Researcher: The target is a helix-turn-helix domain from Eubacteriales: MPNLKLKAERELKAVNQSEVAKYLGISPNTYWSKENGKTEFTISEAKKLAEYFGVSVMELFFNNLDNNKLTM

The starting antibody Fv, with heavy (HC) and light (LC) chains each numbered sequentially, is: VH: QVQLVQSGAEVKKPGASVKVSCKASGYTFTDYIMNWVRQAPRQGLEWMGMIHVEAGIARYAQKFKDRVTMTRDTSTSTVYMELSSLRSEDTAVYYCARGEKIMDGVYRLDYWGQGTLVTVSS VL: DIVMTQTPLSLSVTPGQPASISCRSSESLDDAFGIPRLYWYLHKPGQPPQLLIYLASNRYSGVPDRFSGSGSGTDFTLKISRVEAEDVGVYYCMQNLKITYTFGGGTKVEIK

Predicted complex (target, then binder):
Amino acid sequence: MPNLKLKAERELKAVNQSEVAKYLGISPNTYWSKENGKTEFTISEAKKLAEYFGVSVMELFFNNLDNNKLTM
Amino acid sequence: QVQLVQSGAEVKKPGASVKVSCKASGYTFTDYIMNWVRQAPRQGLEWMGMIHVEAGIARYAQKFKDRVTMTRDTSTSTVYMELSSLRSEDTAVYYCARGEKIMDGVYRLDYWGQGTLVTVSS
Amino acid sequence: DIVMTQTPLSLSVTPGQPASISCRSSESLDDAFGIPRLYWYLHKPGQPPQLLIYLASNRYSGVPDRFSGSGSGTDFTLKISRVEAEDVGVYYCMQNLKITYTFGGGTKVEIK
Repeated sequence: MPNLKLKAERELKAVNQSEVAKYLGISPNTYWSKENGKTEFTISEAKKLAEYFGVSVMELFFNNLDNNKLTM
Repeated sequence: QVQLVQSGAEVKKPGASVKVSCKASGYTFTDYIMNWVRQAPRQGLEWMGMIHVEAGIARYAQKFKDRVTMTRDTSTSTVYMELSSLRSEDTAVYYCARGEKIMDGVYRLDYWGQGTLVTVSS
Repeated sequence: DIVMTQTPLSLSVTPGQPASISCRSSESLDDAFGIPRLYWYLHKPGQPPQLLIYLASNRYSGVPDRFSGSGSGTDFTLKISRVEAEDVGVYYCMQNLKITYTFGGGTKVEIK
């Protein structure tokens, strides 16, 4: 299931997936898989994303189940 | 056809709040970002903020950050902008404008509502 | 915030003559892929603003080919090759590279 909160934060910042992938040090295709819930972000990646978007890790990944987040 | 229909003109006193609605039709409401832009008399256009319609998450211009709230109701395809602690300087025409995605990360304001005049007078 | 400065503040143009409007930004509007996040709008009295040009040089659907945009970085130009009566209004440049999104101060175009 896609991470709706992460997708919304990226779209509101007006950056594409390649720019966020570059920030994380991963390929755009790997980022796409993680944003769409096909694979999971590491804890290190989650912390970087929280810093990049200016929100907490909890807010970005764990606090809104109606966004169709995958359970870990 | 894409349409953005806004609520009617309002007259408010200083210190009050106003909530303007923008009802969307003719497209998939949740696929777009909605922006709010205003114009005071004899002034230029001023961006106020935007809302990610699908997620319900908003971002605001720094000037309005403490006084504006943008929300949406997906069941009625309607976006709302509420501006509180009104001052005479808030007298303006308020527009909603649809953010169309051209490519990943790139948006343009392609369709605009008809505008809502808000007059703040003592 | 990115400051957008338009010149001139107003133009009075004989019908059929060209017009040129300048927009300068306080920092580069090129994104990470070199695409300028600059837009032109026309605001006619009594109507909502309408999009003319997106990403500096692309005409929006239905916009006549007498309108053209150019520029990159911090310097942008909107040209109208032959001004017509329907072109009267206030022209605004706008950037959406960084929040807060900002408009230029506007350029009023009139027919004399």

Modeller: Every structure and binding outcome here comes from computation rather than experiment.

Researcher: LC F33, in CDR-L1, rests against target N16 and E19. What does LC F33->D do?

Modeller: It is predicted to boost binding, so this mutant becomes the incumbent, the best design so far and the base for further mutations. The aspartate trades the ring's packing for a hydrogen bond to target N16. This patch is polar, so it probably suits a hydrogen-bond acceptor better than a hydrophobic ring.

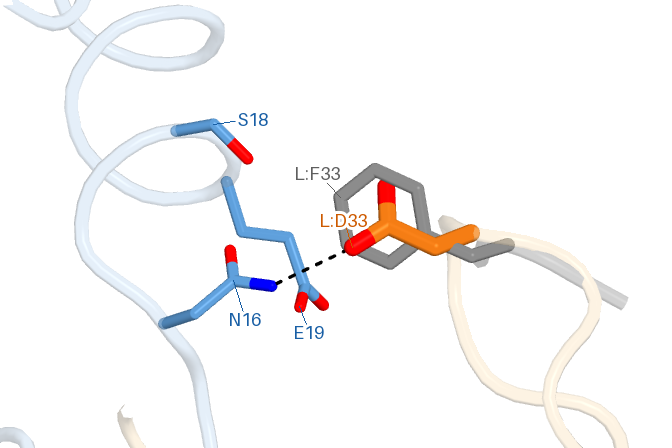
LC F33->D with target N16, S18 and E19, showing the old side chain in gray, the new one in orange and target residues in blue. In every panel, a dashed line is a polar contact in that particular model; the text follows the consensus of the predictions, so the two can differ.

Researcher: HC M50, in CDR-H2, lies against target L12. How does HC M50->F fare?

Modeller: It scores below the incumbent and is dropped. Phenylalanine still touches target L12, but elsewhere HC D104 loses its hydrogen bond to the backbone of target Q17. A rigid ring may fit around the leucine less easily than flexible methionine, unsettling other contacts.

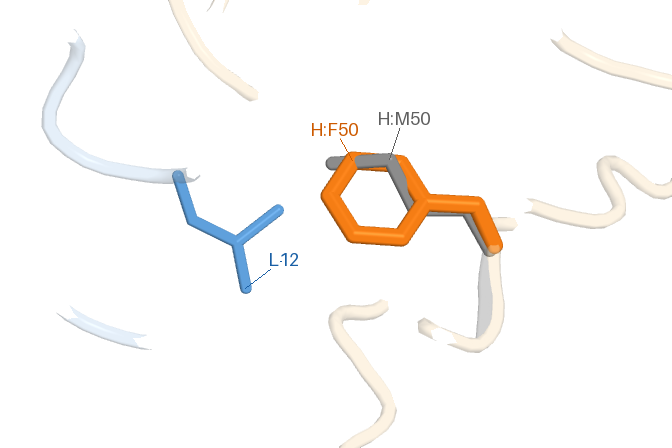
HC M50->F beside target L12, with the old binder laid onto the new pose.

Researcher: In the same loop, HC R59 forms a salt bridge with target E9 and leans on target L12. What about HC R59->Y?

Modeller: The predicted effect is negative, so arginine stays. The mutant has no reliable modelled placement, which leaves its contacts unknown. Tyrosine cannot supply a positive charge opposite target E9, and that is a plausible cause.

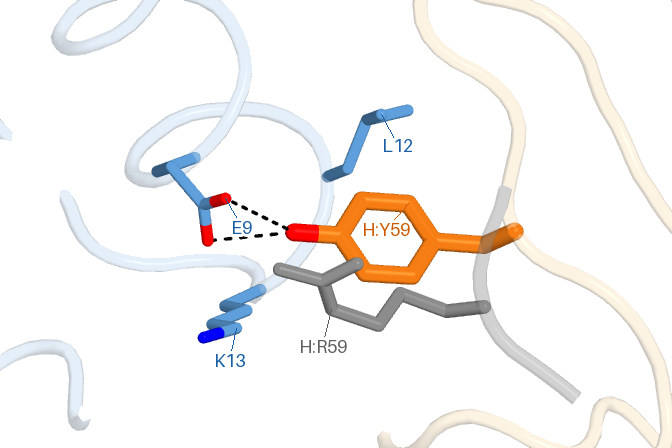
HC R59->Y with target E9, L12 and K13.

Researcher: Take HC H52->W together with HC G105->R. The histidine, in CDR-H2, touches target A8 and L12 and hydrogen-bonds to E11. The glycine, in CDR-H3, just grazes target R10, A14, V15 and N16.

Modeller: The pair is expected to reduce affinity greatly, and neither mutation is kept. The complex cannot be modelled with confidence. Both mutations add bulk close to the target, so crowding is possible, but their effects cannot be separated.

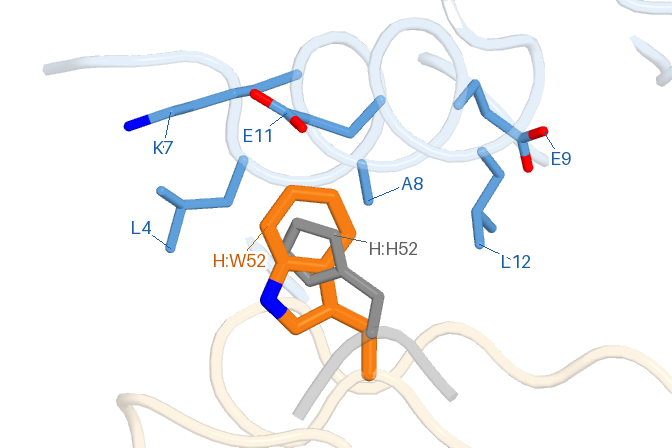
HC H52->W with target L4, K7, A8, E9, E11 and L12.

Researcher: HC Y32, in CDR-H1, makes no lasting contact with the target. What happens with HC Y32->H?

Modeller: It is predicted to be helpful and joins the incumbent. Histidine makes no consistent contact either, so the contacts do not explain the gain.

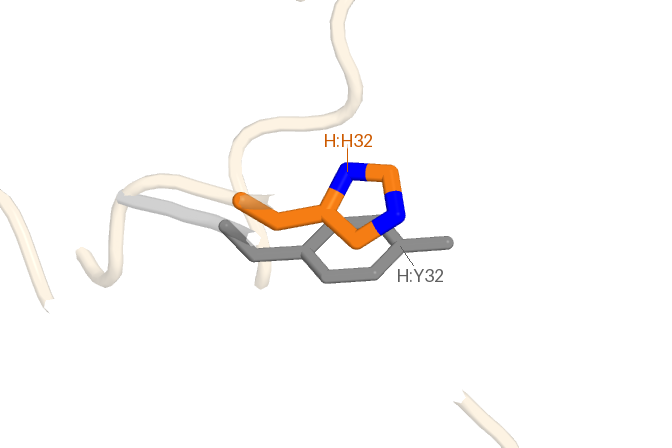
HC Y32->H, with no target residue close enough to draw.

Researcher: HC K101, in CDR-H3, forms a salt bridge with target E11. How does HC K101->R compare?

Modeller: It is predicted to diminish binding, and lysine remains. Arginine keeps the bridge but also brings its positive charge near target K7. Repulsion there probably offsets some of the attraction.

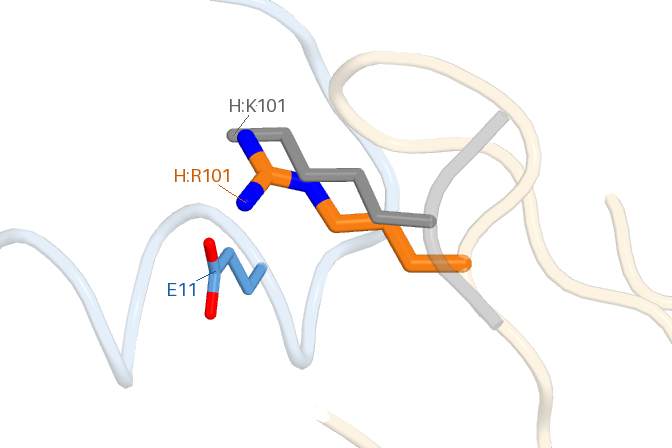
HC K101->R with target E11.

Researcher: And HC K101->E, replacing that same partner of target E11?

Modeller: That mutant scores far below the incumbent and is discarded. Its position on the target is uncertain, but reversing the charge would replace an attraction to target E11 with repulsion. Together, the two mutants suggest that this site needs a positive charge, placed as lysine places it.

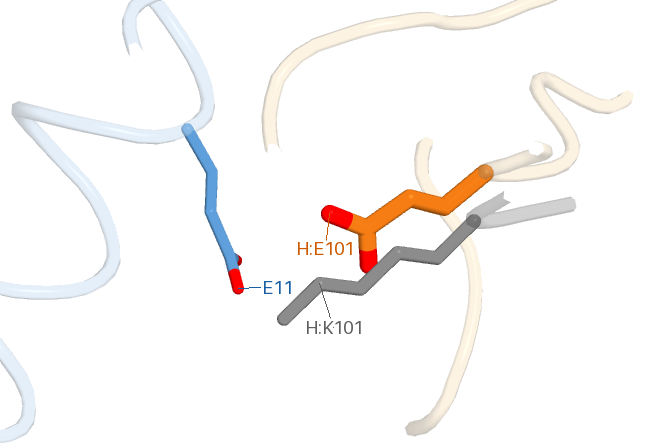
HC K101->E with target E11.

Researcher: LC L29, in CDR-L1, has no regular contact with the target. What does LC L29->P change?

Modeller: It is predicted to be harmless, scoring about level with the incumbent, which keeps its leucine. Proline does not engage the target either, and the loop appears to tolerate it.

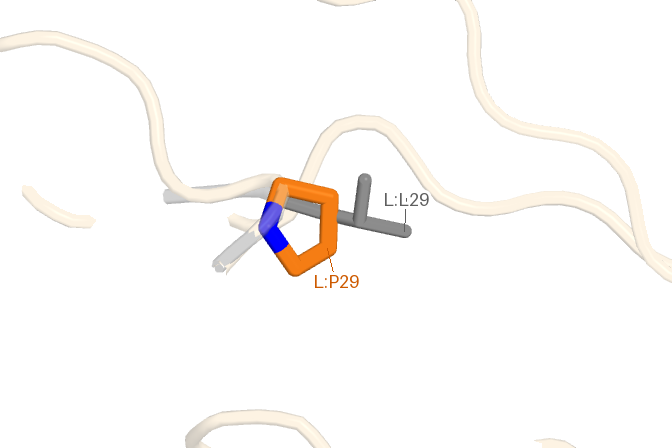
LC L29->P, with no target residue near enough to show.

Researcher: HC Y107, in CDR-H3, sits against target E11. What is the prediction for HC Y107->P?

Modeller: It is expected to reduce affinity, so tyrosine stays. Proline has no stable contact with the target, and the binder shifts. HC I33 gains packing against target L12, and HC D104 escapes the like charge of target E11. However, the salt bridges from HC K101 to target E11 and from HC D104 to target R10 both disappear. Removing the aromatic ring or constraining the backbone probably moves CDR-H3 off its charged partners.

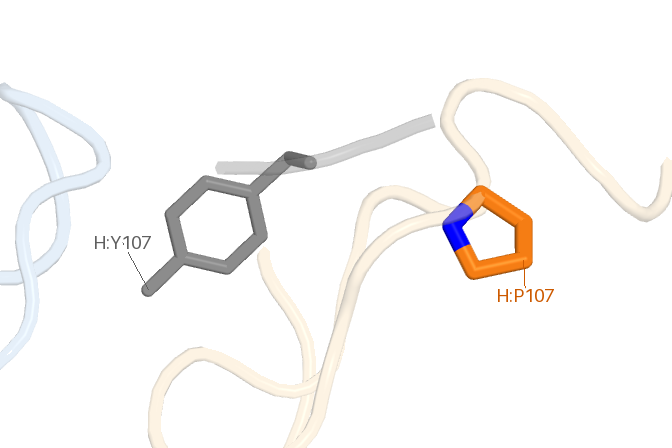
HC Y107->P, with the old binder laid onto the new pose and no target residue close enough to draw.

Researcher: Consider HC I33->K with HC D104->Q. The isoleucine, in CDR-H1, only brushes target E11 and L12. The aspartate, in CDR-H3, forms a salt bridge with target R10, touches N16, hydrogen-bonds to the Q17 backbone and lies near the like charge of E11.

Modeller: The combined predicted effect is negative, and the incumbent stands. Lysine hydrogen-bonds to the backbone of target E11. Glutamine touches target N16 and Q17 and keeps the backbone bond, but offers target R10 only a neutral hydrogen bond. HC Y107 also loses its packing against target E11. The lost bridge and packing may outweigh the gains, though neither mutation can be blamed alone.

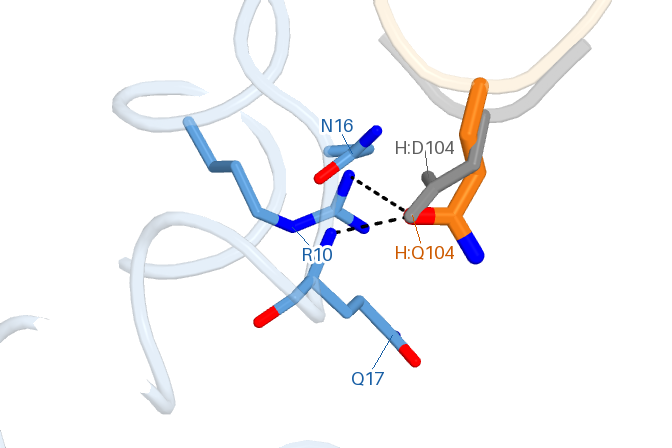
HC D104->Q with target R10, N16 and Q17.

Researcher: What about LC D30->L in CDR-L1 with LC T100->P in CDR-L3? Neither original residue consistently touches the target.

Modeller: This mutant scores above the incumbent and replaces it, carrying both mutations forward. Neither new residue holds a target contact, so the reason is unclear, as is each mutation's share.

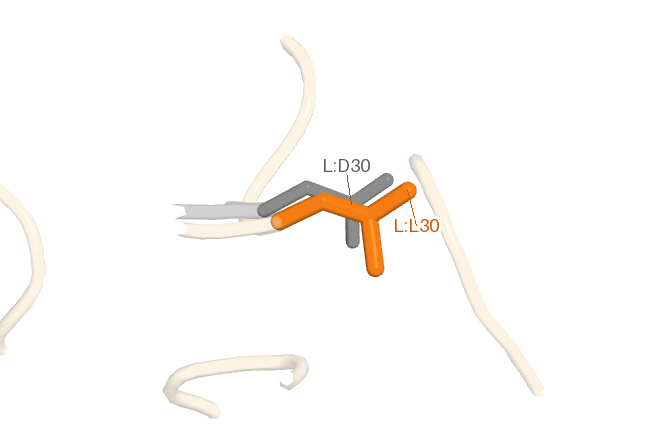
LC D30->L, with no target residue within drawing range.

Researcher: HC D104 still pairs with target R10, touches N16 and bonds to the Q17 backbone. How does HC D104->E do?

Modeller: It is predicted to be harmful, and aspartate is retained. Glutamate preserves the salt bridge and the contact with target N16 but loses the backbone hydrogen bond. Its extra carbon probably makes it harder to satisfy all these partners at once.

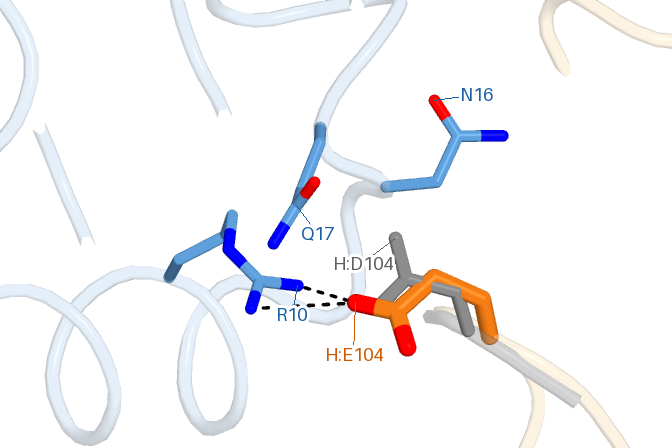
HC D104->E with target R10, N16 and Q17.

Researcher: HC G99, in CDR-H3, has no persistent target contact. What follows from HC G99->A?

Modeller: It is expected to enhance affinity and enters the incumbent. Alanine adds no steady contact to account for that. It allows fewer backbone conformations than glycine and might steady the loop, but this is conjecture.

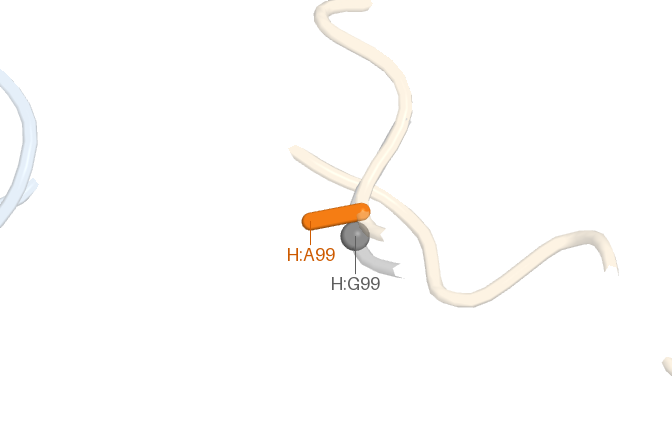
HC G99->A, with no target residue close enough to show.

Researcher: LC R37, in CDR-L1, hydrogen-bonds to the backbone of target A14. What does LC R37->Y do?

Modeller: It is predicted to diminish binding sharply, so arginine stays. Tyrosine scarcely reaches target A14, and LC D33 loses its hydrogen bond to target N16, although HC E54 gains a salt bridge with target K7. The arginine probably anchors CDR-L1 to this target loop, a role the new bridge does not seem to replace.

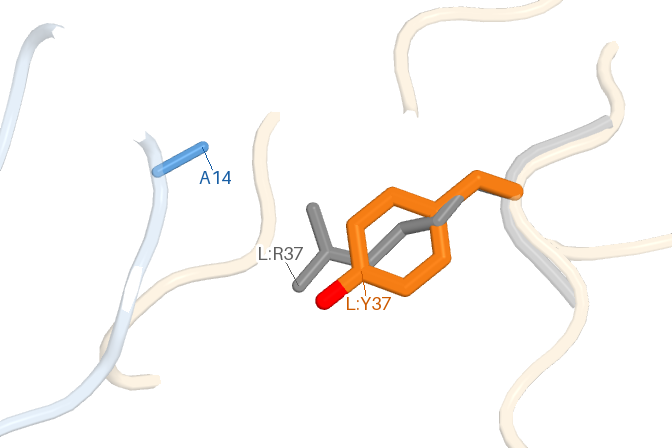
LC R37->Y with target A14.

Researcher: LC A32, also in CDR-L1, makes only glancing contact with target E19. What about LC A32->I?

Modeller: It scores below the incumbent and is not kept. Isoleucine does pack against target E19, but a larger hydrophobic group may shield that carboxylate from water without offering a polar partner in return.

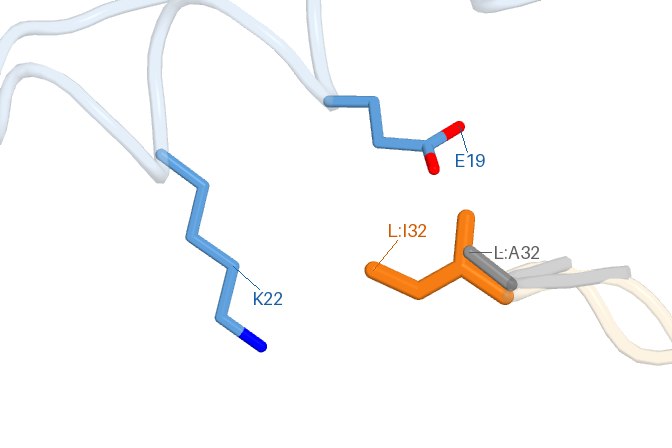
LC A32->I with target E19 and K22.

Researcher: Which design is best overall?

Modeller: The one carrying HC Y32->H, HC G99->A, LC D30->L, LC F33->D and LC T100->P. It scores far above the start, and its interface is predicted with confidence. Its sequence is: VH: QVQLVQSGAEVKKPGASVKVSCKASGYTFTDHIMNWVRQAPRQGLEWMGMIHVEAGIARYAQKFKDRVTMTRDTSTSTVYMELSSLRSEDTAVYYCARAEKIMDGVYRLDYWGQGTLVTVSS VL: DIVMTQTPLSLSVTPGQPASISCRSSESLLDADGIPRLYWYLHKPGQPPQLLIYLASNRYSGVPDRFSGSGSGTDFTLKISRVEAEDVGVYYCMQNLKIPYTFGGGTKVEIK

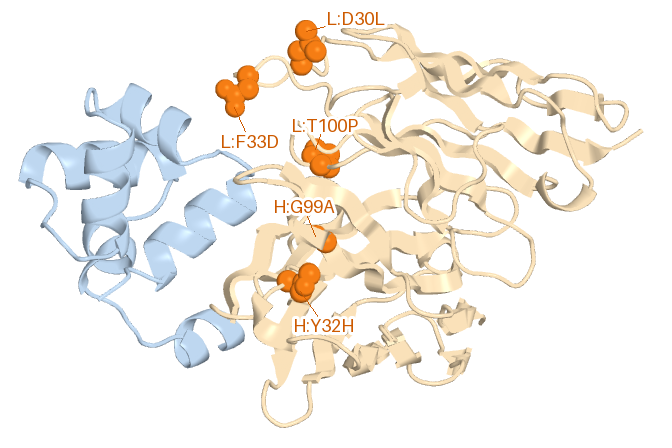
The whole final complex, with the target in pale blue, the binder in pale orange and side chains that differ from the start as orange spheres.

Researcher: What does this target want from a binder?

Modeller: The predictions favor precisely placed opposite charges along the target's helix: HC R59 for target E9, HC D104 for target R10 and HC K101 for target E11. Charge alone seems insufficient. Lysine at HC 101 avoids the close approach to target K7 that arginine makes, and aspartate at HC 104 keeps a bond to the target Q17 backbone that glutamate loses.

Around those bridges, they favor the existing packing. HC M50, H52, I57 and R59 surround target L12, while HC E54 and A55 meet target L4. HC I33 and Y107 lie against target E11, which also takes a hydrogen bond from HC H52. The adjoining target loop favors polar partners, with LC R37 bonding to the backbone of target A14 and LC D33 to target N16.

Away from direct contact, the predictions favor HC H32, HC A99 and the pairing of LC L30 with LC P100, for reasons the contacts do not reveal. They disfavor reversing the charge at HC 101, putting proline at HC 107, adding hydrophobic bulk beside target E19, and enlarging HC H52 and G105 together. They also favor keeping the flexible side chains of HC M50, HC R59 and especially LC R37 over the aromatic replacements tried.